# Mutating a nanobody against Shewanella FliT

The target was FliT from Shewanella, the flagella biosynthesis chaperone for FliD.

Target sequence: MSELDSINQLIINLFSEIESIPAENEKSDNLVSNLHELFQKRQLFIEKIINNELSVDEKALREQIDLTNQFSNRAQAISQNRKDLLSIGKSNKRKIQVYKTIDSDR

Starting nanobody, numbered sequentially along the chain: EVQLVESGGGLVQPGGSLRLSCAASGRFFFAYSMAWFRQAPGQEREFVAGINWNGDNTLYADSVRGRFTNSRDNSKNTLYLQMNSLRAEDTAVYYCAAVPVGFFGEIPDPSNYNYWGQGTLVTVSS

Backbone model:
């Protein structure tokens, strides 16, 4: 779906921006919040496909699932980096939602 | 939407084994992450095991790690829980649960799962 492709590109761009700045940067919290919103939008889209509310062939769905796994791994790395900073007591103002799926939890 | 039906529960002695099955109906079973939860009388529903969409990765509650094996067969639309070395504290109604693949929420949190079976009772009696 072209709409889903646009969401995916926005997510990729946000990942790059978040990774390019220190976790302590105050802008980082806003970027992570925007990433959460895009993940939620993306998830609703995938659920519409699975529930037959949008027509997509099986190959395209499998590609989106693989991409979900890639996004989850990348988000987990960001989340872990922020947890490390919080554990050393530098800043309690940064709130990091833990991105955990069965695919990425170690 | 997927419908889930568990089977394989029963009465077993401590140290025994059971294999639970969760048969799924509906399209795109491969697009769901799956989990087993259990609920003993008077207790909250607790996480047992989770498995990713293609079966490559599993997560276990500490209380069952090394004794239970979670697996799936996407060609048969079925999730399995092999339970070995059963203990009295494993007595519970076992539920399978499903959520479309994504990276929201905590895997052990039952509120993140959209679809649930009716449950199958496992009794471990000494």
């Amino acid at each position: 779906m072209s709409e889903l492709d646009s969401i995916n590109q926005l997510i990729i761009n946000l990942f790059s921006e978040i990774e390019s700045i220190p976790a302590e940067n105050e802008k980082s919290d806003n970027l992570v919040s925007n990433l959460h919103e895009l993940f939620q939008k993306r998830q609703l889209f995938i659920e519409k496909i699975i529930n037959n509310e949008l027509s997509v062939d099986e190959k395209a769905l499998r590609e989106q699932i693989d991409l979900t796994n890639q996004f989850s791994n990348r988000a987990q790395a960001i989340s872990q980096n922020r947890k490390d900073l919080l554990s050393i007591g530098k800043s309690n103002k940064r709130k990091i939602q833990v991105y955990k799926t069965i695919d990425s939890d170690r | 939407e997927v419908q889930l039906v568990e089977s394989g529960g029963g009465l077993v002695q401590p140290g025994g084994s059971l294999r639970l099955s969760c048969a799924a109906s509906g399209r795109f079973f491969f697009a769901y992450s799956m989990a087993w939860f259990r609920q003993a009388p008077g207790q909250e529903r607790e996480f047992v095991a989770g498995i990713n969409w293609n079966g490559d990765n599993t997560l276990y509650a500490d209380s069952v790690r090394g004794r239970f094996t979670n697996s799936r067969d996407n060609s048969k639309n079925t999730l399995y829980l092999q339970m070995n070395s059963l203990r009295a504290e494993d007595t519970a109604v076992y539920y399978c649960a499903a959520v479309p693949v994504g990276f929201f929420g905590e895997i052990p949190d039952p509120s993140n799962y959209n679809y649930w079976g009716q449950g199958t009772l496992v009794t471990v009696s000494s």

All structures and binding effects described here came from computational prediction, not from experiments.

## F to L at position 28, N to S at 52, F to D at 103

These three nanobody mutations were predicted to impair binding. Originally, F28 in CDR1 lay against target I50 and L61, the nanobody's N52 in CDR2 hydrogen-bonded to target D103, and F103 in CDR3 only grazed FliT. The variant could not be placed reliably, leaving the individual effects unclear.

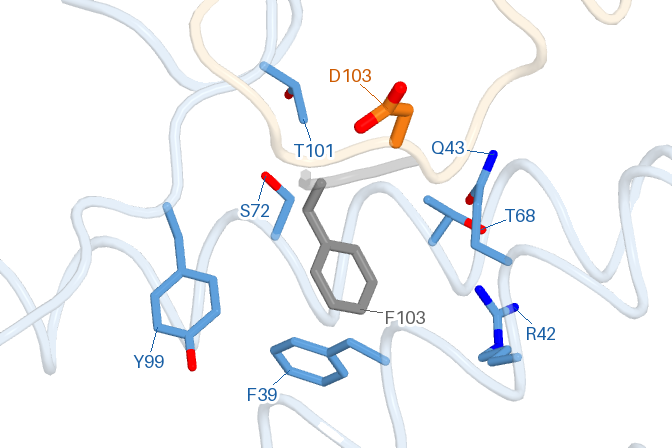
F to D at position 103, overlaid on the earlier pose near target F39, Q43 and Y99, with the old side chain gray, the new one orange and target residues blue. Dashes in these pictures mark polar contacts in a single prediction; the text follows the consensus of the predictions, so the two can differ.

## F to I at position 103

This mutation was expected to enhance affinity. Where phenylalanine had made glancing contact, isoleucine settled against target F39, F71 and S72, and its backbone hydrogen-bonded to S72. A compact, branched hydrocarbon probably suited this partly aromatic site better than a large ring. Although the backbone hydrogen bond from nanobody P100 to target Q43 disappeared, the variant became the parent sequence.

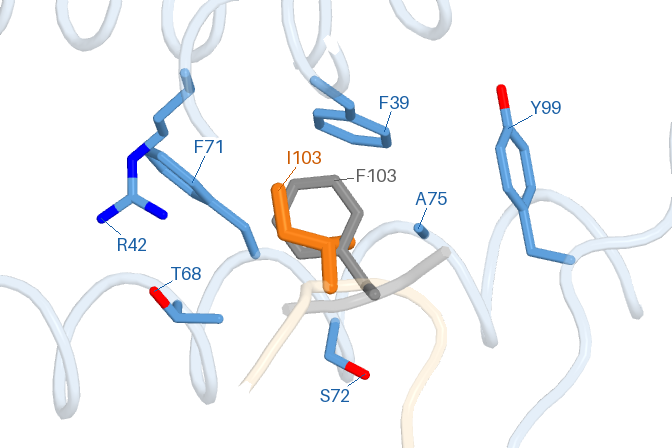
F to I at position 103, beside target F39, F71 and S72.

## F to L at position 30, Y to D at 115

Predicted affinity fell with this pair. In CDR1, F30 had rested on target E58, L61 and R62, whereas leucine met R62 and I65 in a shifted pose. In CDR3, Y115 had hydrogen-bonded to target N51, but the shorter aspartate found no stable partner. Either loss could have mattered, and the parent sequence stayed.

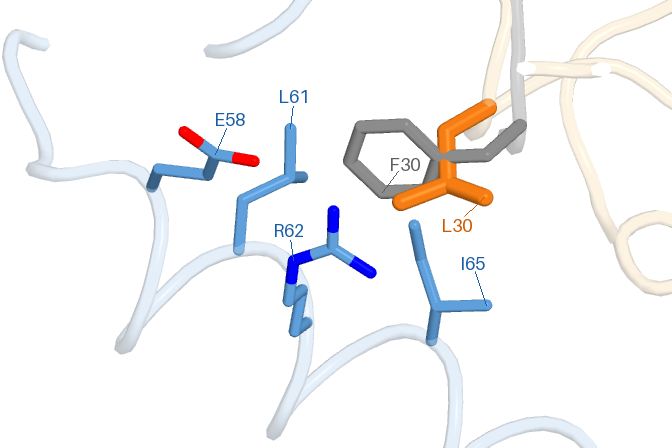
F to L at position 30, with target E58, L61, R62 and I65.

## F to V at position 30

On its own, this mutation was predicted to be severely damaging. No dependable pose emerged. Valine was probably too short to replace a ring that spanned target L61 and the hydrocarbon portions of E58 and R62, so F30 was retained.

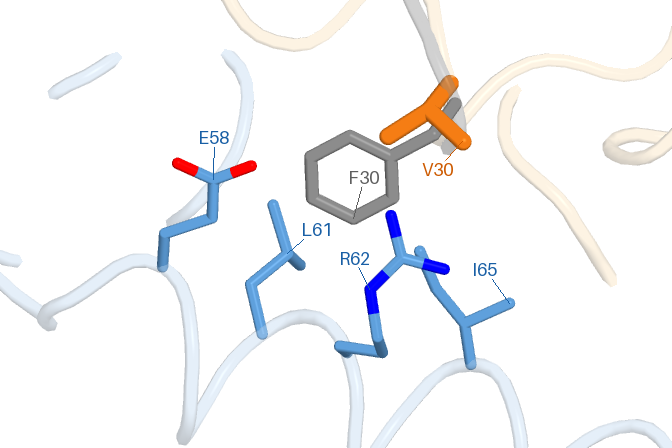
F to V at position 30, near target E58, L61 and R62.

## T to Y at position 58, F to W at 104

The pair was predicted to be tolerated, with essentially no change in affinity. In CDR2, T58 had only brushed target I102, while Y58 formed a backbone hydrogen bond with target S104. In CDR3, tryptophan kept phenylalanine's contacts with target H36 and F39 but lost Y99. These effects may have canceled or simply been small. Neither mutation was kept.

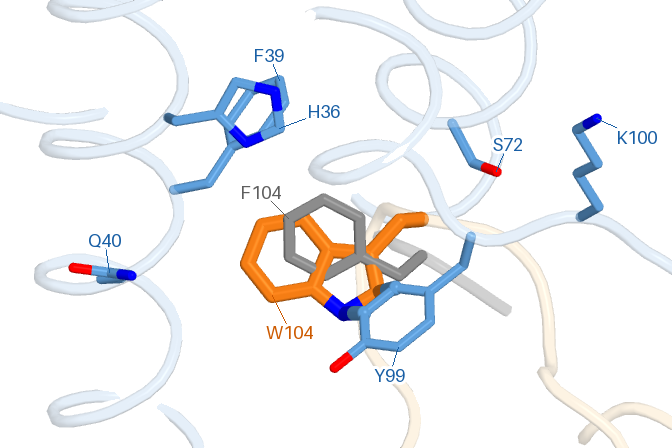
F to W at position 104, near target H36, F39 and Y99.

## P to G at position 100, I to F at 103

This variant was expected to reduce affinity, and its placement was uncertain. Glycine removed the proline ring that had touched target E47 and I50, and may have loosened CDR3. The second mutation undid the earlier gain beside target F39, F71 and S72, which might alone explain the decline.

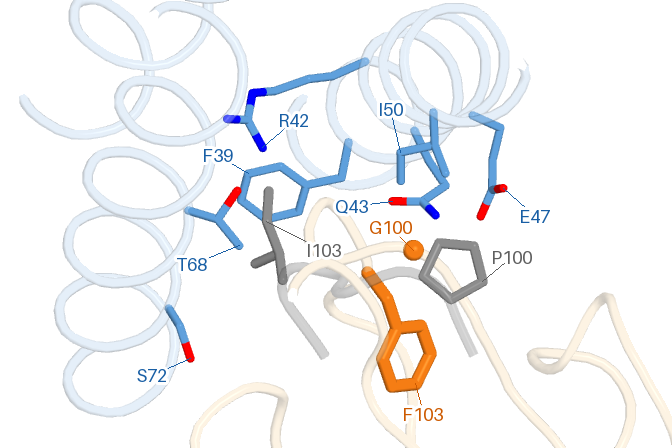
P to G at position 100 and I to F at 103, with target F39, E47, I50 and S72.

## A to L at position 31, Y to R at 115

Predicted affinity fell sharply, and no trustworthy pose was found. The small A31 of CDR1 had nestled against target I50 and I65, where leucine may have been too bulky. Arginine replaced the tyrosine that hydrogen-bonded to target N51. The two effects could not be separated.

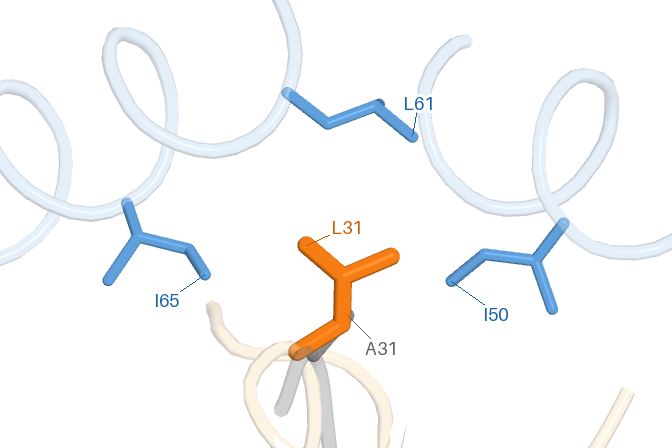
A to L at position 31, beside target I50, L61 and I65.

## F to H at position 28, T to V at 58, P to V at 100

Together these were predicted to be tolerated, leaving affinity about level. The pose moved, but histidine covered target I50 and L61 as phenylalanine had, suggesting that a more polar ring could serve there. V58 had no lasting contact. V100 preserved proline's packing on target E47 and I50 and added a backbone hydrogen bond to Q43. The parent sequence was unchanged.

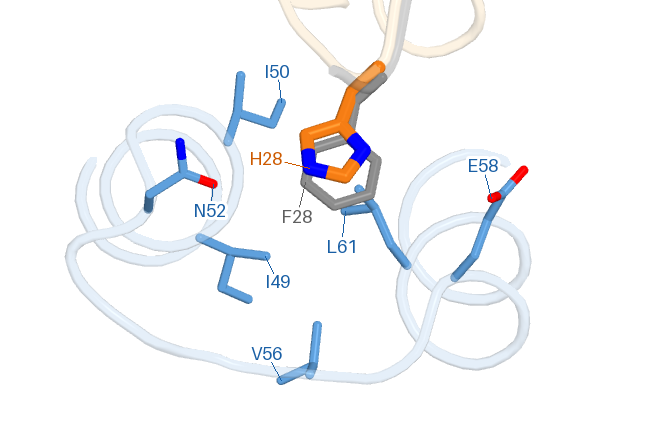
F to H at position 28, next to target I50 and L61.

## G to A at position 102, F to P at 104

These CDR3 mutations were predicted to impair binding severely. G102 had lightly touched target Q43 and T68, while F104 had pressed against H36, F39 and Y99. Proline removed that aromatic surface and would restrict the backbone, a plausible cause, although alanine's share was unknown and the variant had no reliable pose.

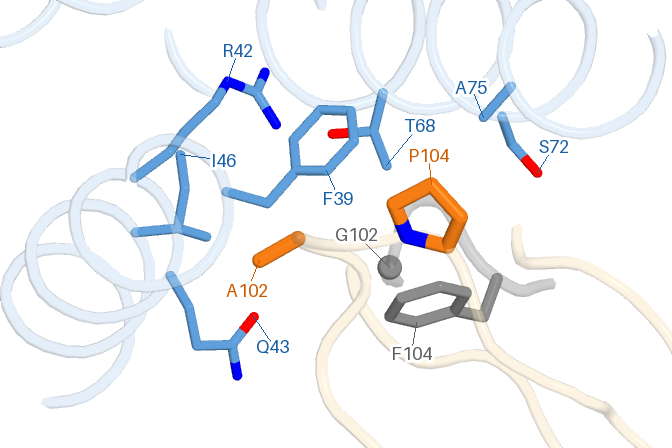
G to A at position 102 and F to P at 104, near target F39, Q43 and T68.

## F to L at position 30, Y to A at 32

Shrinking both CDR1 rings was expected to reduce affinity. F30 had covered target E58, L61 and R62, and Y32 had leaned on I50, but neither replacement held a contact. The nanobody shifted, losing interactions that included the hydrogen bond from its R27 to target N52. New contacts with target H36, E47 and N69 apparently did not compensate.

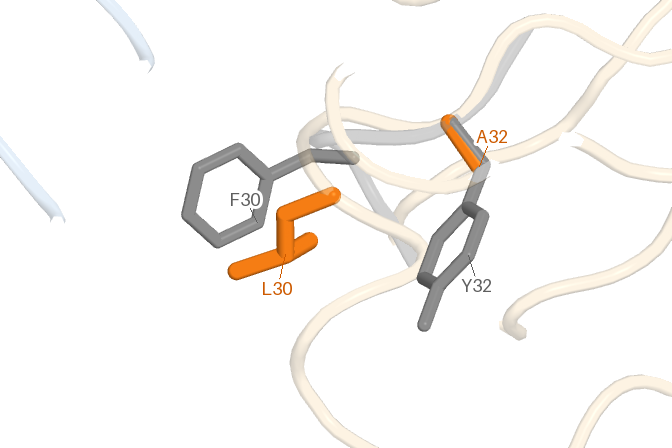
F to L at position 30 and Y to A at 32, with the old binder overlaid on the new pose and no target residue near enough to draw.

## I to L at position 103

This swap between isomers was predicted to be damaging. Leucine still touched target F39, F71 and S72, and also reached T68. However, the backbone hydrogen bond to S72 vanished, and nanobody F104 lost target Y99. Isoleucine branches closer to the backbone, which may have held the loop in a better shape. It stayed in the parent sequence.

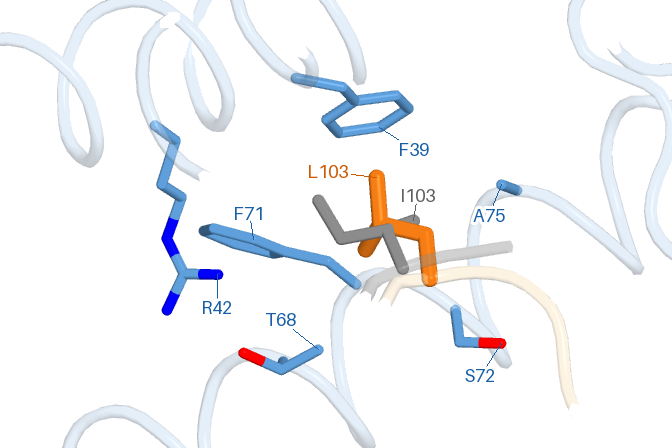
I to L at position 103, among target F39, T68, F71 and S72.

## R to V at position 27, I to F at 103, F to Y at 104

A large loss of affinity was predicted, with no credible pose. Valine could not reproduce R27's side-chain hydrogen bonding, where the arginine had engaged target N52. Position 103 reverted to the less favored phenylalanine, and tyrosine added a hydroxyl to the ring beside target H36 and F39. Several changes may have contributed.

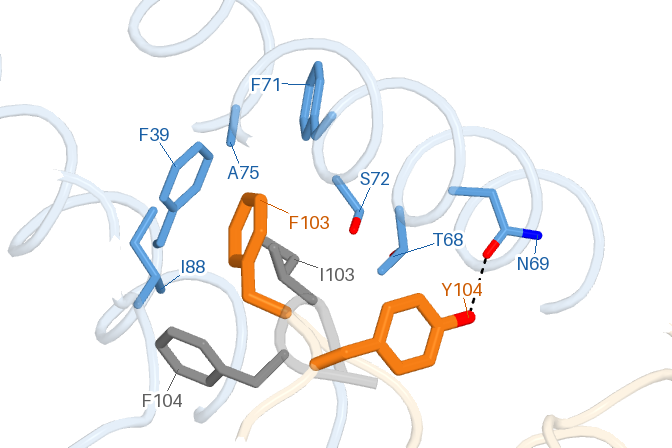
I to F at position 103 and F to Y at 104, near target F39, F71 and S72.

## F to Y at position 28, W to Y at 53

The two tyrosines were predicted to improve binding. In an altered pose, Y28 maintained phenylalanine's packing on target I50 and L61. In CDR2, W53 had rested on target I65 and D66, whereas Y53 lay against I65 and N69 and hydrogen-bonded to D66. Tyrosine's ring and hydroxyl plausibly suited this mixed nonpolar and acidic surface, though neither mutation was tested alone. Both entered the parent sequence.

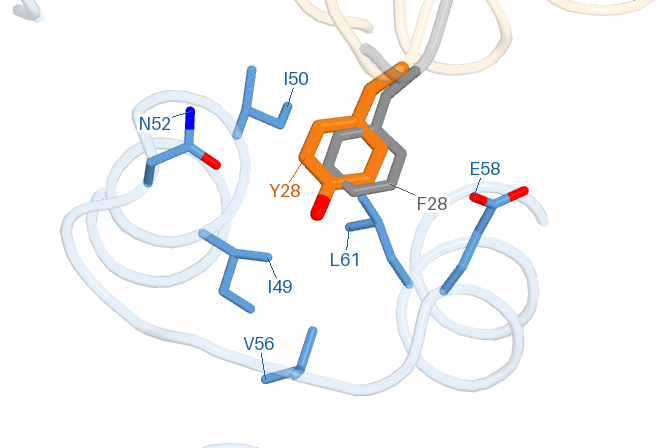
F to Y at position 28 near target I50 and L61, with the old binder overlaid on the new pose.

## P to I at position 100, G to K at 102, I to W at 107

Predicted affinity rose with these CDR3 mutations. P100 had by then been packing only on target E47, and isoleucine also reached I50. Lysine lay against target Q43, which glycine had merely skimmed. Position 107 had no persistent contact before or after. The pose changed too, bringing nanobody F104 onto target L86. Broader packing may explain the gain, but no single mutation could be credited. All three were carried forward.

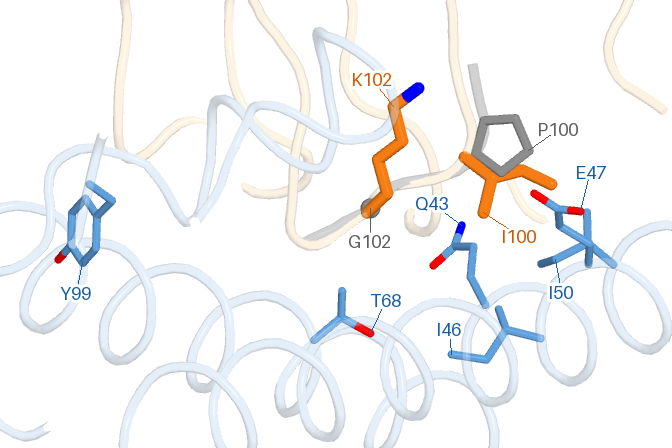
P to I at position 100 and G to K at 102, with target Q43, E47 and I50.

## Y to W at position 53, I to T at 100, G to P at 105

This combination was expected to reduce affinity greatly. Tryptophan gave up tyrosine's hydrogen bond to target D66 and its contact with N69. Threonine kept the packing on target E47 and I50 and added hydrogen bonds to Q43 and E47. Proline lost glycine's faint contact with target K90 and may have strained CDR3. As the pose moved, nanobody F104 traded target L86 for A75. The added hydrogen bonds did not rescue the variant.

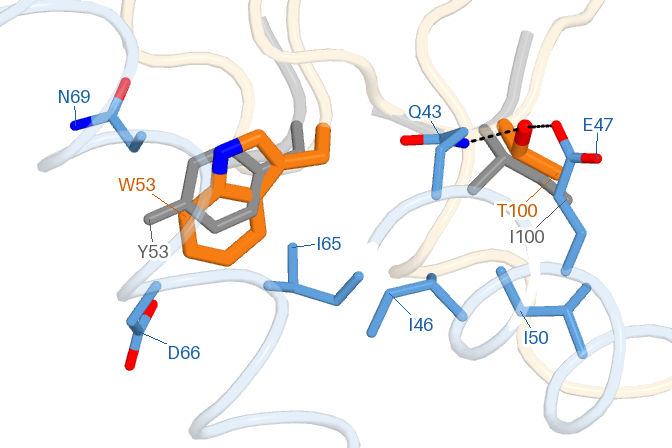
Y to W at position 53 and I to T at 100, near target Q43, E47, I50 and D66.

## F to V at position 30, N to Q at 52

Predicted affinity dropped steeply. Valine only grazed target R62 and I65, in place of the ring's packing on E58, L61 and R62. Nanobody Q52 hydrogen-bonded to target N69, which the shorter asparagine had scarcely reached, but the pose shifted and nanobody Y53 lost its packing on target D66. Given its earlier effect alone, valine was the likelier cause, and the parent sequence stood.

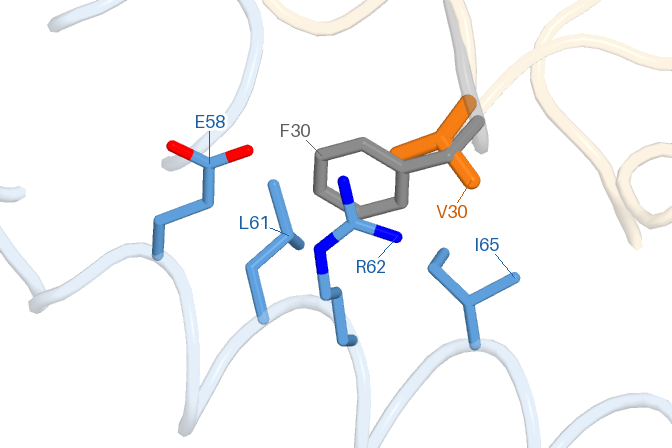
F to V at position 30, with target E58, L61, R62 and I65.

## What the predictions favored against FliT

The best design carried Y28, Y53, I100, K102, I103 and W107. It had a confidently modelled interface and was predicted to bind far better than the starting nanobody.

Final sequence: EVQLVESGGGLVQPGGSLRLSCAASGRYFFAYSMAWFRQAPGQEREFVAGINYNGDNTLYADSVRGRFTNSRDNSKNTLYLQMNSLRAEDTAVYYCAAVIVKIFGEWPDPSNYNYWGQGTLVTVSS

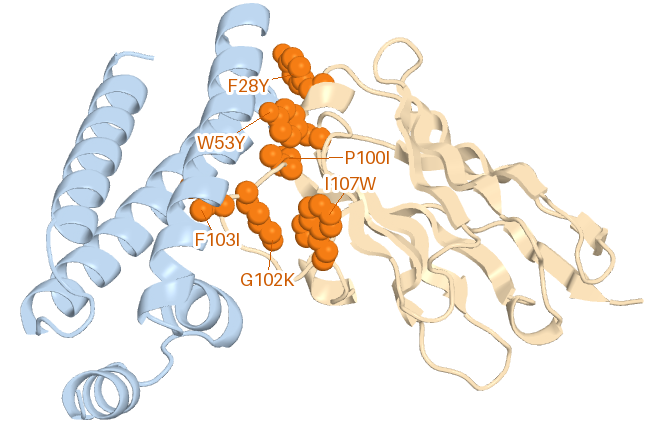
The final complex, with the target pale blue, the nanobody pale orange and the mutated side chains as orange spheres.

The predictions favored aromatic coverage of FliT's helices: a ring at nanobody position 28 against target I50 and L61, phenylalanine at 30 across target E58, L61 and R62, and phenylalanine at 104 against target H36, F39, L85 and L86. Tyrosine at 53 combined packing with a hydrogen bond to target D66.

In CDR3, the clearest preference was isoleucine at 103, beside target F39, F71 and S72. The best design also placed nonpolar I100 on target E47 and I50, hydrogen-bonded the V101 backbone to target Q43, laid K102 against that same glutamine, and formed a salt bridge between its E106 and target K90.

The predictions argued against shrinking F30 or replacing I103 with leucine or phenylalanine. Leucine at 31, proline at 104 or 105, and losing Y115 also looked risky, although these were only tried alongside other mutations.